# Tuning an antibody against a GYD domain protein

The target is a GYD domain-containing protein from Methanotrichaceae: MKNYIMLTTLTEEGSRTVKNQPERILQVNKAVESWGAKIVGQYALFGPYDFLTLLQADDDMTILKIAAELGSRGTLKTMTLPAVTIDEFVKGISE

The starting binder is an antibody Fv: VH: QVQLVQSEAEVKKPGSSVKVSCKASGGSFDLAFVSWVRQAPGQGLEWMGGIFVLSDDTNYAQKFQGRVTITADKSTSTAYMELSSLRSEDTAVYYCARSKDWFLSGGYLALAYWGQGTLVTVSS VL: DIQMTQSPSSLSASVGDRVTITCRASQSIDIWLNWYQQKPGKAPKLLIYAASKLKSGVPSRFSGSGSGTDFTLTISSLQPEDFATYYCQQDLKLPLTFGQGTKVEIK

In silico complex, binder last:
């Protein structure tokens, strides 16, 4: 299981939908999980991004396909960062 | 190209059930919201219910709650509507219709694609 | 449930006329209003979604406007193929609900 941080920016259309039908975020989350990722945390943000989603998946291609599926509809854009936990980082640097 | 093909017209007796099928081709069936809409002779459109195919979440109009069951089979890209305890006033054309997709798009549940309709006649 | 009320119930018009149909929602639906055209013996056809966006392939003489509770479908210059029944429908909340329809007839 690899860790990823996905930052999401809504377009004007996406923002309008979320304002009026915020529950659609939960349905989008179901699609993300059906495509092979596990959502381990999710936050609405202030600033240049609207959402942060913590994802786990077995490989990078799963996350790349998810990002393509999400971004192809003109309602949001994503920036996805592969990540390791601080414990993993400390152990890896110490070896 | 999305296409929806429905099962053939049926003649039913009061008290029986009918199950209408709707086979989809083209597009992403799994990402669809599929609705069933009926129209009695000379009347307007009446939404019966729908299903979010991916999650199997169903929603029914109150009028049909308890008599209608909507299902979807992802492996065959086919949706079904079953209406039980038929009465003469259930005589209508039954349409399946689907959305473009259910993500954060405007018009998400707009019924962009329609089947040809299935006439169900309920007579004694 | 959100109720949708159309007016008029029917209208007569000549080819070339400007036709306006209105739709009112019982509560605010922002822009989540769709318009359908239905000809006798045929399935409905989506014309406009999100109040004002034309579906691909729909002629530009059709336009939609409005937000909140009051919406309008306009046909700028009525053509022979436009004689049909028109329905509005909200998709903000389930259950989806339709207006009762407006029949546009040749004068």
């Amino acid at each position: 299981m690899k860790n990823y941080i996905m930052l999401t920016t809504l377009t004007e259309e996406g923002s309008r939908t979320v304002k009026n039908q915020p529950e659609r975020i939960l349905q989008v989350n179901k699609a993300v999980e059906s495509w092979g990722a596990k959502i381990v945390g999710q936050y609405a943000l202030f600033g240049p991004y609207d959402f942060l989603t913590l994802l786990q998946a077995d490989d990078d291609m799963t996350i790349l396909k998810i990002a393509a599926e999400l971004g192809s509809r003109g309602t949001l854009k994503t920036m996805t960062l592969p990540a390791v936990t601080i414990d993993e980082f400390v152990k890896g640097i110490s070896e | 190209q999305v296409q929806l093909v429905q099962s053939e017209a049926e003649v039913k007796k009061p008290g029986s059930s009918v199950k209408v099928s709707c086979k989809a081709s083209g597009g992403s069936f799994d990402l669809a919201f599929v609705s069933w809409v009926r129209q009695a002779p000379g009347q307007g459109l009446e939404w019966m219910g729908g299903i979010f195919v991916l999650s199997d979440d169903t929603n029914y109009a109150q009028k049909f709650q308890g008599r209608v069951t909507i299902t979807a089979d992802k492996s065959t890209s086919t949706a079904y509507m079953e209406l039980s305890s038929l009465r003469s006033e259930d005589t209508a054309v039954y349409y399946c219709a689907r959305s473009k997709d259910w993500f954060l798009s405007g018009g998400y549940l707009a019924l962009a694609y329609w089947g040809q309709g299935t006439l169900v006649t309920v007579s004694s | 449930d959100i109720q949708m009320t159309q007016s008029p119930s029917s209208l007569s018009a000549s080819v070339g006329d400007r036709v306006t149909i209105t739709c009112r929602a019982s509560q605010s639906i922002d822009i989540w209003l769709n318009w359908y055209q239905q000809k006798p013996g045929k399935a409905p056809k989506l014309l406009i979604y999100a109040a004002s966006k034309l579906k691909s392939g729909v002629p530009s003489r059709f336009s939609g406007s409005g937000s909140g509770t009051d919406f309008t479908l306009t046909i700028s210059s009525l053509q022979p193929e436009d004689f049909a029944t028109y329905y509005c429908q909200q998709d903000l909340k389930l259950p989806l609900t339709f207006g009762q329809g407006t029949k546009v007839e040749i004068k």

The site is mostly helical, running from Glu13 to Trp35 and taking in Glu69, Arg73, Thr75 and Leu76. Heavy- and light-chain residues carry the prefixes H: and L:, and target residues carry none. Numbering is sequential along each chain. Every structure and effect here is computed, not measured.

## 1. H:Ser105Phe and L:Lys93Glu

H:Ser105 grazes Glu13, Thr17, Arg24, Arg73 and Thr75, while L:Lys93 brushes Gln21. What do a ring and a reversed charge do here?

Prediction: The modelled interaction gets weaker, and no reliable pose emerges. The ring may crowd the site, but either swap could be responsible.

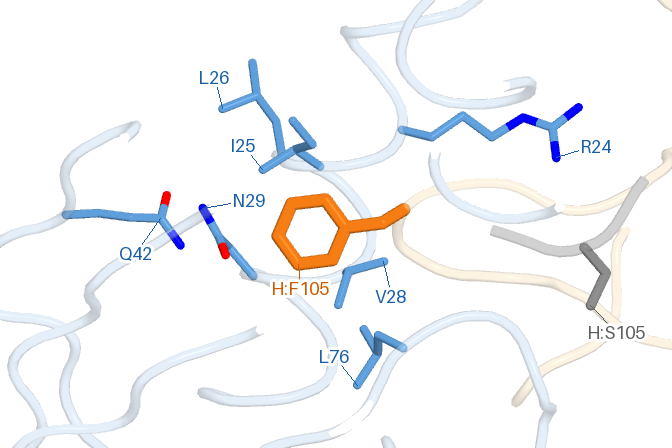
H:Ser105Phe overlaid on the earlier pose near Arg24, Val28 and Leu76, with the old side chain gray, the new orange and target residues blue, as in all close-ups. Only one of the repeated predictions is pictured each time, with dashes for its possible hydrogen bonds; the text counts only contacts that most of the models share.

## 2. H:Leu104Glu

H:Leu104 lies against Thr17, Val18, Arg24, Val28 and Thr75, its backbone hydrogen-bonding to Thr17. With an arginine nearby, how does an acid fare?

Prediction: The modelled interaction weakens, leaving the pose uncertain. Burying a charge among largely nonpolar groups is probably costly.

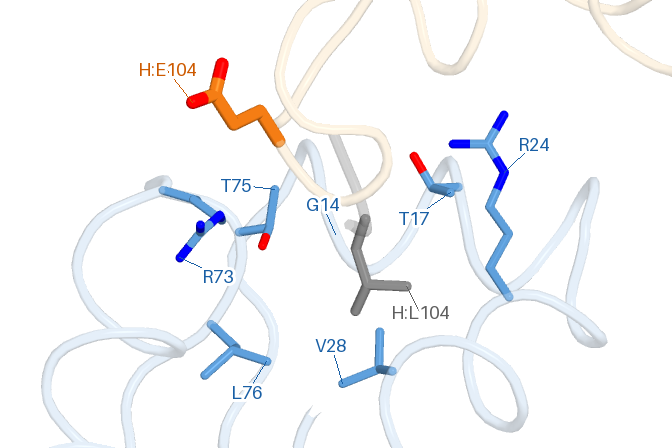
H:Leu104Glu overlaid on the earlier pose, among Thr17, Arg24, Val28 and Thr75.

## 3. H:Phe52Trp and H:Leu104Gly

H:Phe52 rests on Gln27, and H:Leu104 sits as before. What if one grows while the other loses its side chain?

Prediction: The modelled interaction is weaker, with no dependable pose. Glycine likely forfeits leucine's packing, though tryptophan may contribute.

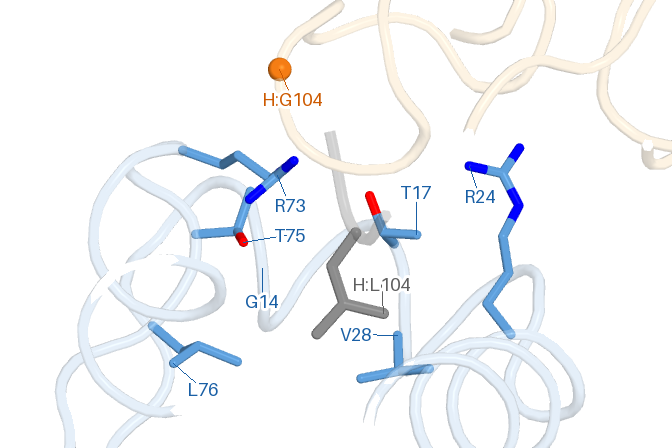
H:Leu104Gly overlaid on the earlier pose, among Thr17, Arg24, Val28 and Thr75.

## 4. L:Ile31Pro

L:Ile31 leans on Arg16. How does a more rigid residue serve?

Prediction: This swap weakens the modelled interaction, and the pose is unresolved. Proline may distort CDR-L1, whose neighboring residues also touch the target.

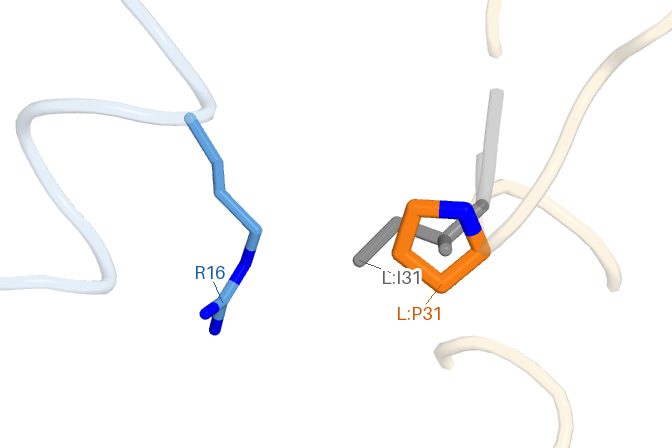
L:Ile31Pro beside Arg16.

## 5. L:Trp32Tyr and L:Asp91Thr

L:Trp32 covers Arg16, Thr17 and Asn20, and L:Asp91 hydrogen-bonds to Gln21 through its backbone. What follows from a smaller ring and one less charge?

Prediction: The modelled interaction gets stronger, and this becomes the running best. L:Tyr32 rests on Asn20 and hydrogen-bonds to it and to the Arg16 backbone, while L:Thr91 keeps the Gln21 bond. The hydroxyl plausibly suits this polar patch, but the swaps' effects cannot be separated.

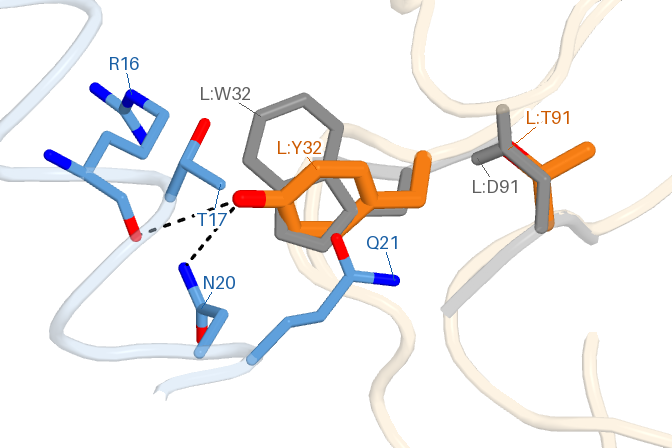
L:Trp32Tyr and L:Asp91Thr with Arg16, Thr17, Asn20 and Gln21.

## 6. H:Asp101Thr

H:Asp101 presses against Arg73 and forms a salt bridge with it. What happens with a neutral side chain?

Prediction: The modelled interaction becomes much weaker, with no trustworthy pose. Aspartate may help seat CDR-H3 through its charge or the loop shape it supports.

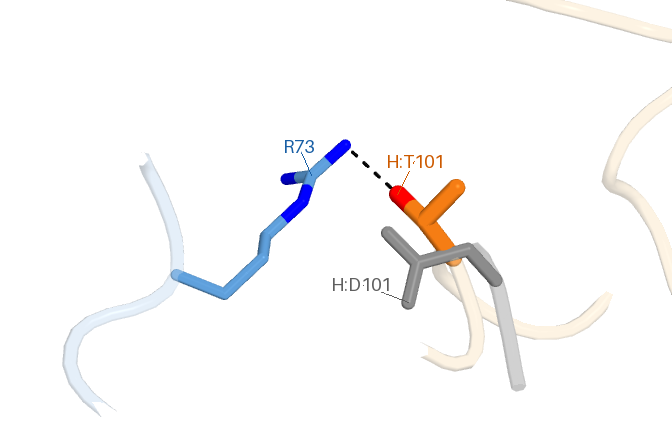
H:Asp101Thr beside Arg73.

## 7. H:Asp57Met

H:Asp57 hydrogen-bonds to Gln27 and pairs with Lys30. How does uncharged methionine compare?

Prediction: The modelled interaction is about the same, so the running best stands. Methionine only skims Lys30, while H:Tyr108 settles against Gln21 and Arg24. The lost polar contacts appear dispensable or compensated.

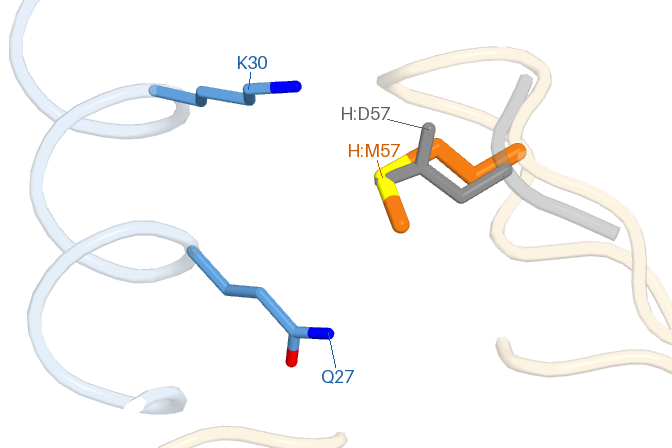
H:Asp57Met near Gln27 and Lys30.

## 8. H:Ser28Arg and H:Gly106Asp

H:Ser28 has no lasting target contact, and the H:Gly106 backbone hydrogen-bonds to Glu13. What does adding a charge at each do?

Prediction: The pair strengthens the modelled interaction and joins the running best. H:Arg28 forms a salt bridge with Glu69. H:Asp106 forms one with Arg16, which L:Asp30 releases, and keeps its Glu13 bond. These attractions seem to outweigh the nearby like charges, Arg73 and Glu13 respectively, though neither swap is tested alone.

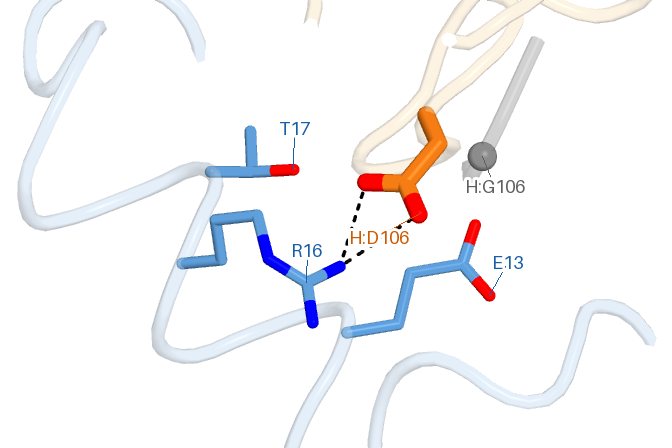
H:Gly106Asp with Glu13, Arg16 and Thr17.

## 9. H:Asp101Ile and H:Tyr108Trp

H:Asp101 pairs with Arg73, and H:Tyr108 lies on Gln21 and Arg24. How do more hydrophobic residues fare?

Prediction: The modelled interaction gets far weaker. H:Ile101 makes no stable contact, and H:Trp108 retains only Arg24. Trial 6 makes the missing aspartate the likelier cause.

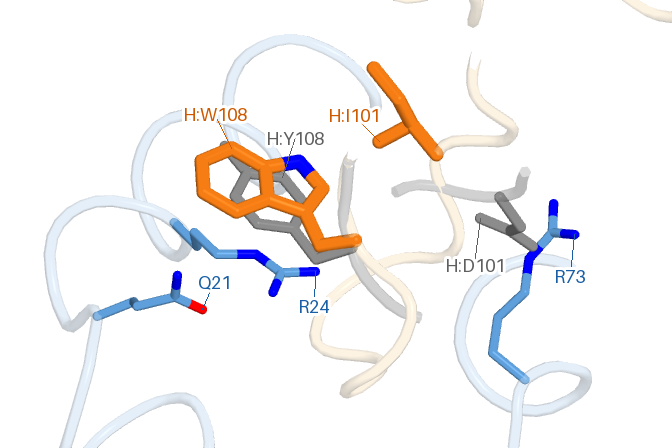
H:Tyr108Trp and H:Asp101Ile with Gln21, Arg24 and Arg73.

## 10. H:Asp57Phe and H:Leu104Asp

H:Asp57 pairs with Lys30, while H:Leu104 touches Thr17, Arg24, Val28 and Thr75. What if acidic and hydrophobic character trade places?

Prediction: A weaker modelled interaction results. H:Phe57 loses steady contact, and H:Asp104 makes only a backbone hydrogen bond to Arg24. Given trials 2 and 7, the lost leucine packing probably matters more.

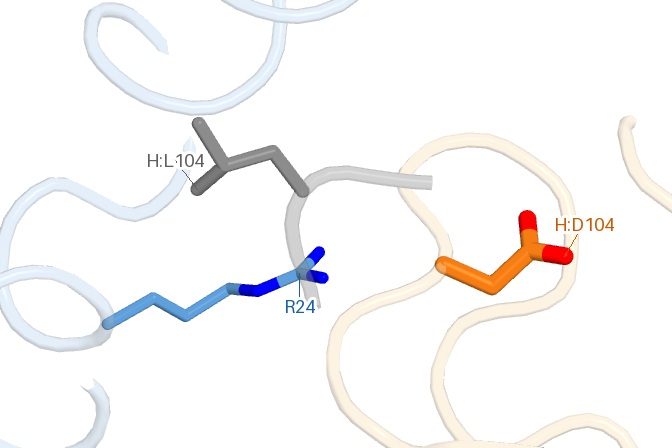
H:Leu104Asp near Arg24, with the old binder overlaid on the new pose.

## 11. H:Tyr108Asp

H:Tyr108 still lies on Gln21 and Arg24. What does a small acid do in the ring's place?

Prediction: The modelled interaction grows stronger, and the swap is carried forward. H:Asp108 forms a salt bridge with Arg24, which likely prefers a countercharge to a ring. H:Leu109 now meets Arg24 too, and H:Ser55 and H:Asp57 hydrogen-bond to Gln27. The H:Asp57 and H:Asp101 salt bridges disappear, so pairing with Arg73 may not fully explain position 101's sensitivity.

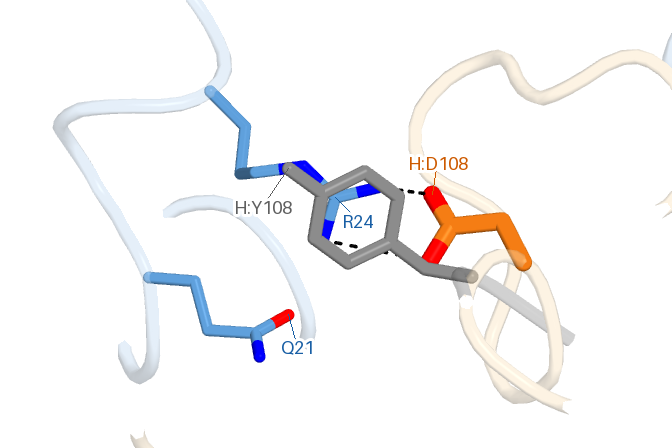
H:Tyr108Asp with Gln21 and Arg24.

## 12. H:Leu104Phe and H:Leu109Pro

H:Leu104 contacts Thr17, Val28 and Thr75, and H:Leu109 rests on Arg24. What comes of replacing both with rings?

Prediction: The modelled interaction weakens. H:Phe104 keeps Val28 and Thr75 and reaches Leu76 but leaves Thr17, while H:Pro109 lets go of Arg24. Either bulk or backbone restraint could be shifting the loop.

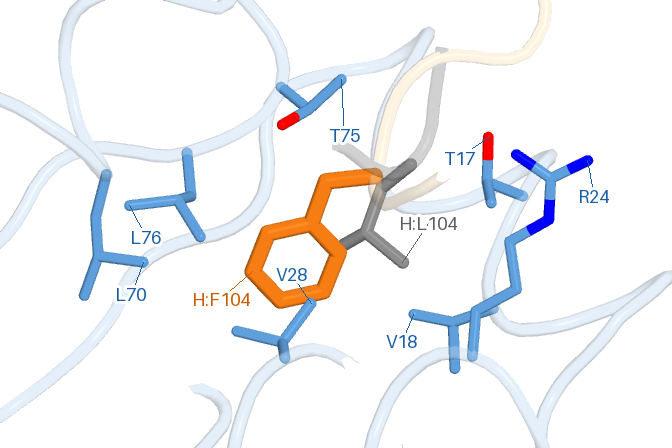
H:Leu104Phe among Thr17, Val28, Thr75 and Leu76.

## 13. H:Leu54Tyr

H:Leu54 nestles against Lys30, Ala31 and Ser34. How does an aromatic side chain fit this helix face?

Prediction: The modelled interaction comes out weaker. Tyrosine touches Gln27 and Ala31, and H:Ser55 and H:Asp57 lose their Gln27 hydrogen bonds. Leucine's shape apparently seats CDR-H2 better.

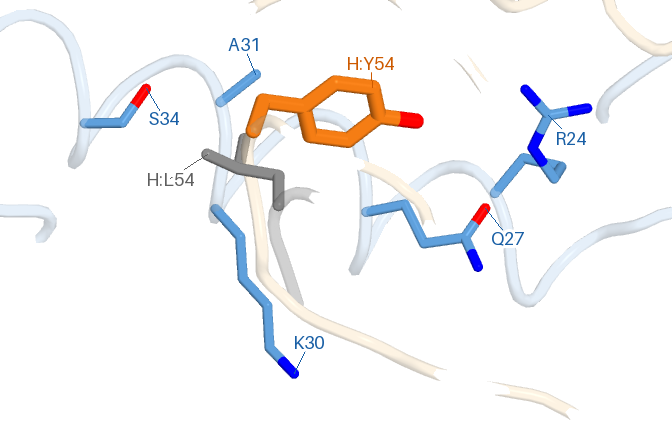
H:Leu54Tyr with Gln27, Lys30, Ala31 and Ser34.

## 14. H:Leu54Asp

The same leucine borders Lys30, Ala31 and Ser34. What about a short acid?

Prediction: Aspartate weakens the modelled interaction. It hydrogen-bonds to Ser34 but makes no salt bridge with Lys30, and the neighboring Gln27 bonds vanish again. The new bond probably cannot repay the lost packing.

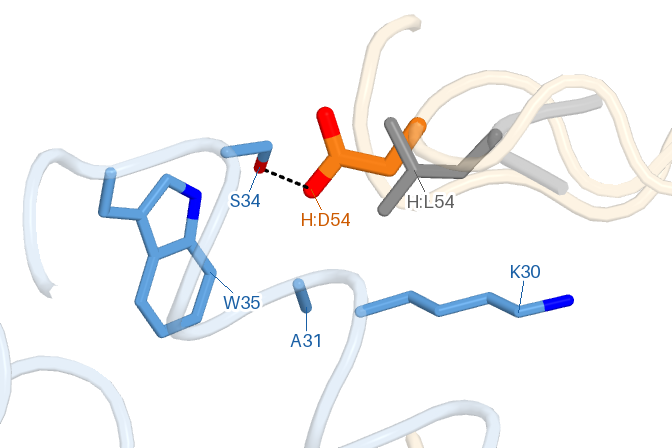
H:Leu54Asp with Lys30, Ala31, Ser34 and Trp35.

## 15. H:Gly107Asp and L:Leu92Tyr

H:Gly107 has no regular target partner. L:Leu92 rests on Asn20, its backbone hydrogen-bonding to Gln21. What do another acid and a ring bring?

Prediction: The modelled interaction is essentially unchanged, and neither swap is kept. H:Asp107 sits near like-charged Glu13 without finding a partner. L:Tyr92 preserves leucine's contacts, perhaps because a backbone bond asks little of the side chain.

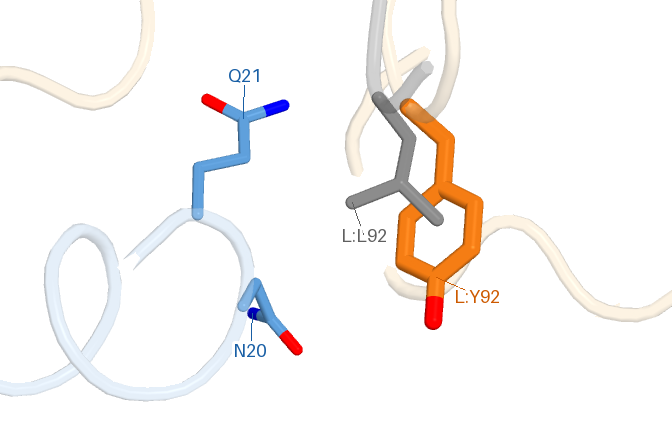
L:Leu92Tyr with Asn20 and Gln21.

## 16. H:Leu109Phe and L:Leu92Met

H:Leu109 lies against Arg24, and L:Leu92 meets Asn20 and Gln21. How do other hydrophobic side chains compare?

Prediction: The modelled interaction holds level, so the running best remains. Both replacements repeat the old contacts, suggesting some freedom of shape at these positions.

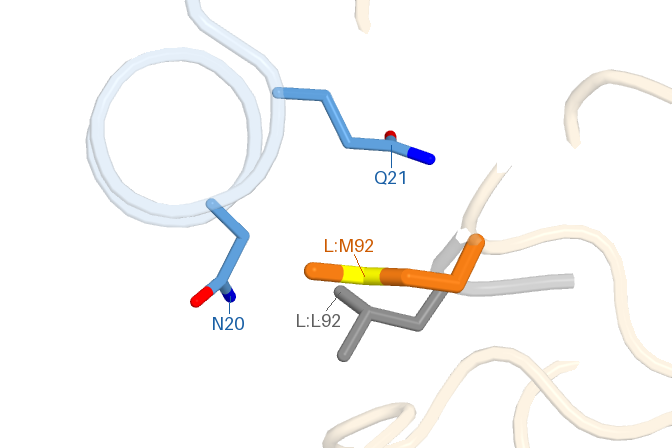
L:Leu92Met with Asn20 and Gln21.

## The final design

The overall best comes from trial 11 and carries H:Ser28Arg, H:Gly106Asp, H:Tyr108Asp, L:Trp32Tyr and L:Asp91Thr. Its modelled interaction is far stronger than the starting design's, though the interface is predicted with only moderate confidence.

Its sequence is: VH: QVQLVQSEAEVKKPGSSVKVSCKASGGRFDLAFVSWVRQAPGQGLEWMGGIFVLSDDTNYAQKFQGRVTITADKSTSTAYMELSSLRSEDTAVYYCARSKDWFLSDGDLALAYWGQGTLVTVSS VL: DIQMTQSPSSLSASVGDRVTITCRASQSIDIYLNWYQQKPGKAPKLLIYAASKLKSGVPSRFSGSGSGTDFTLTISSLQPEDFATYYCQQTLKLPLTFGQGTKVEIK

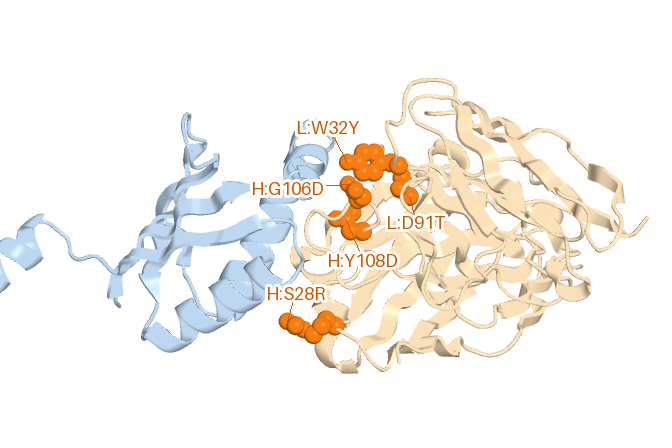
The final complex, with the target pale blue, the binder pale orange and changed side chains as orange spheres.

## What this target wants

The predictions favor a hydrophobic center ringed by matched charges. H:Trp102, H:Phe103 and H:Leu104 gather on Val28, and H:Leu54 covers the helix at Ala31. Leucine outperforms the alternatives tried at both H:54 and H:104, although only glutamate is tested alone at H:104.

Around that center, the clearest gain comes from aspartate at H:108, facing Arg24. Aspartate at H:106 for Arg16 and arginine at H:28 for Glu69 are favored as a pair, as are L:Tyr32 and L:Thr91 near Asn20 and Gln21. H:Asp101 is worth keeping, even though the final contacts do not explain why.

H:57, H:109 and L:92 tolerate some variation. The predictions argue against acids at H:54 or H:104, tyrosine at H:54 and proline at L:31. A nearby arginine or lysine is not reason enough to give up a well-packed leucine.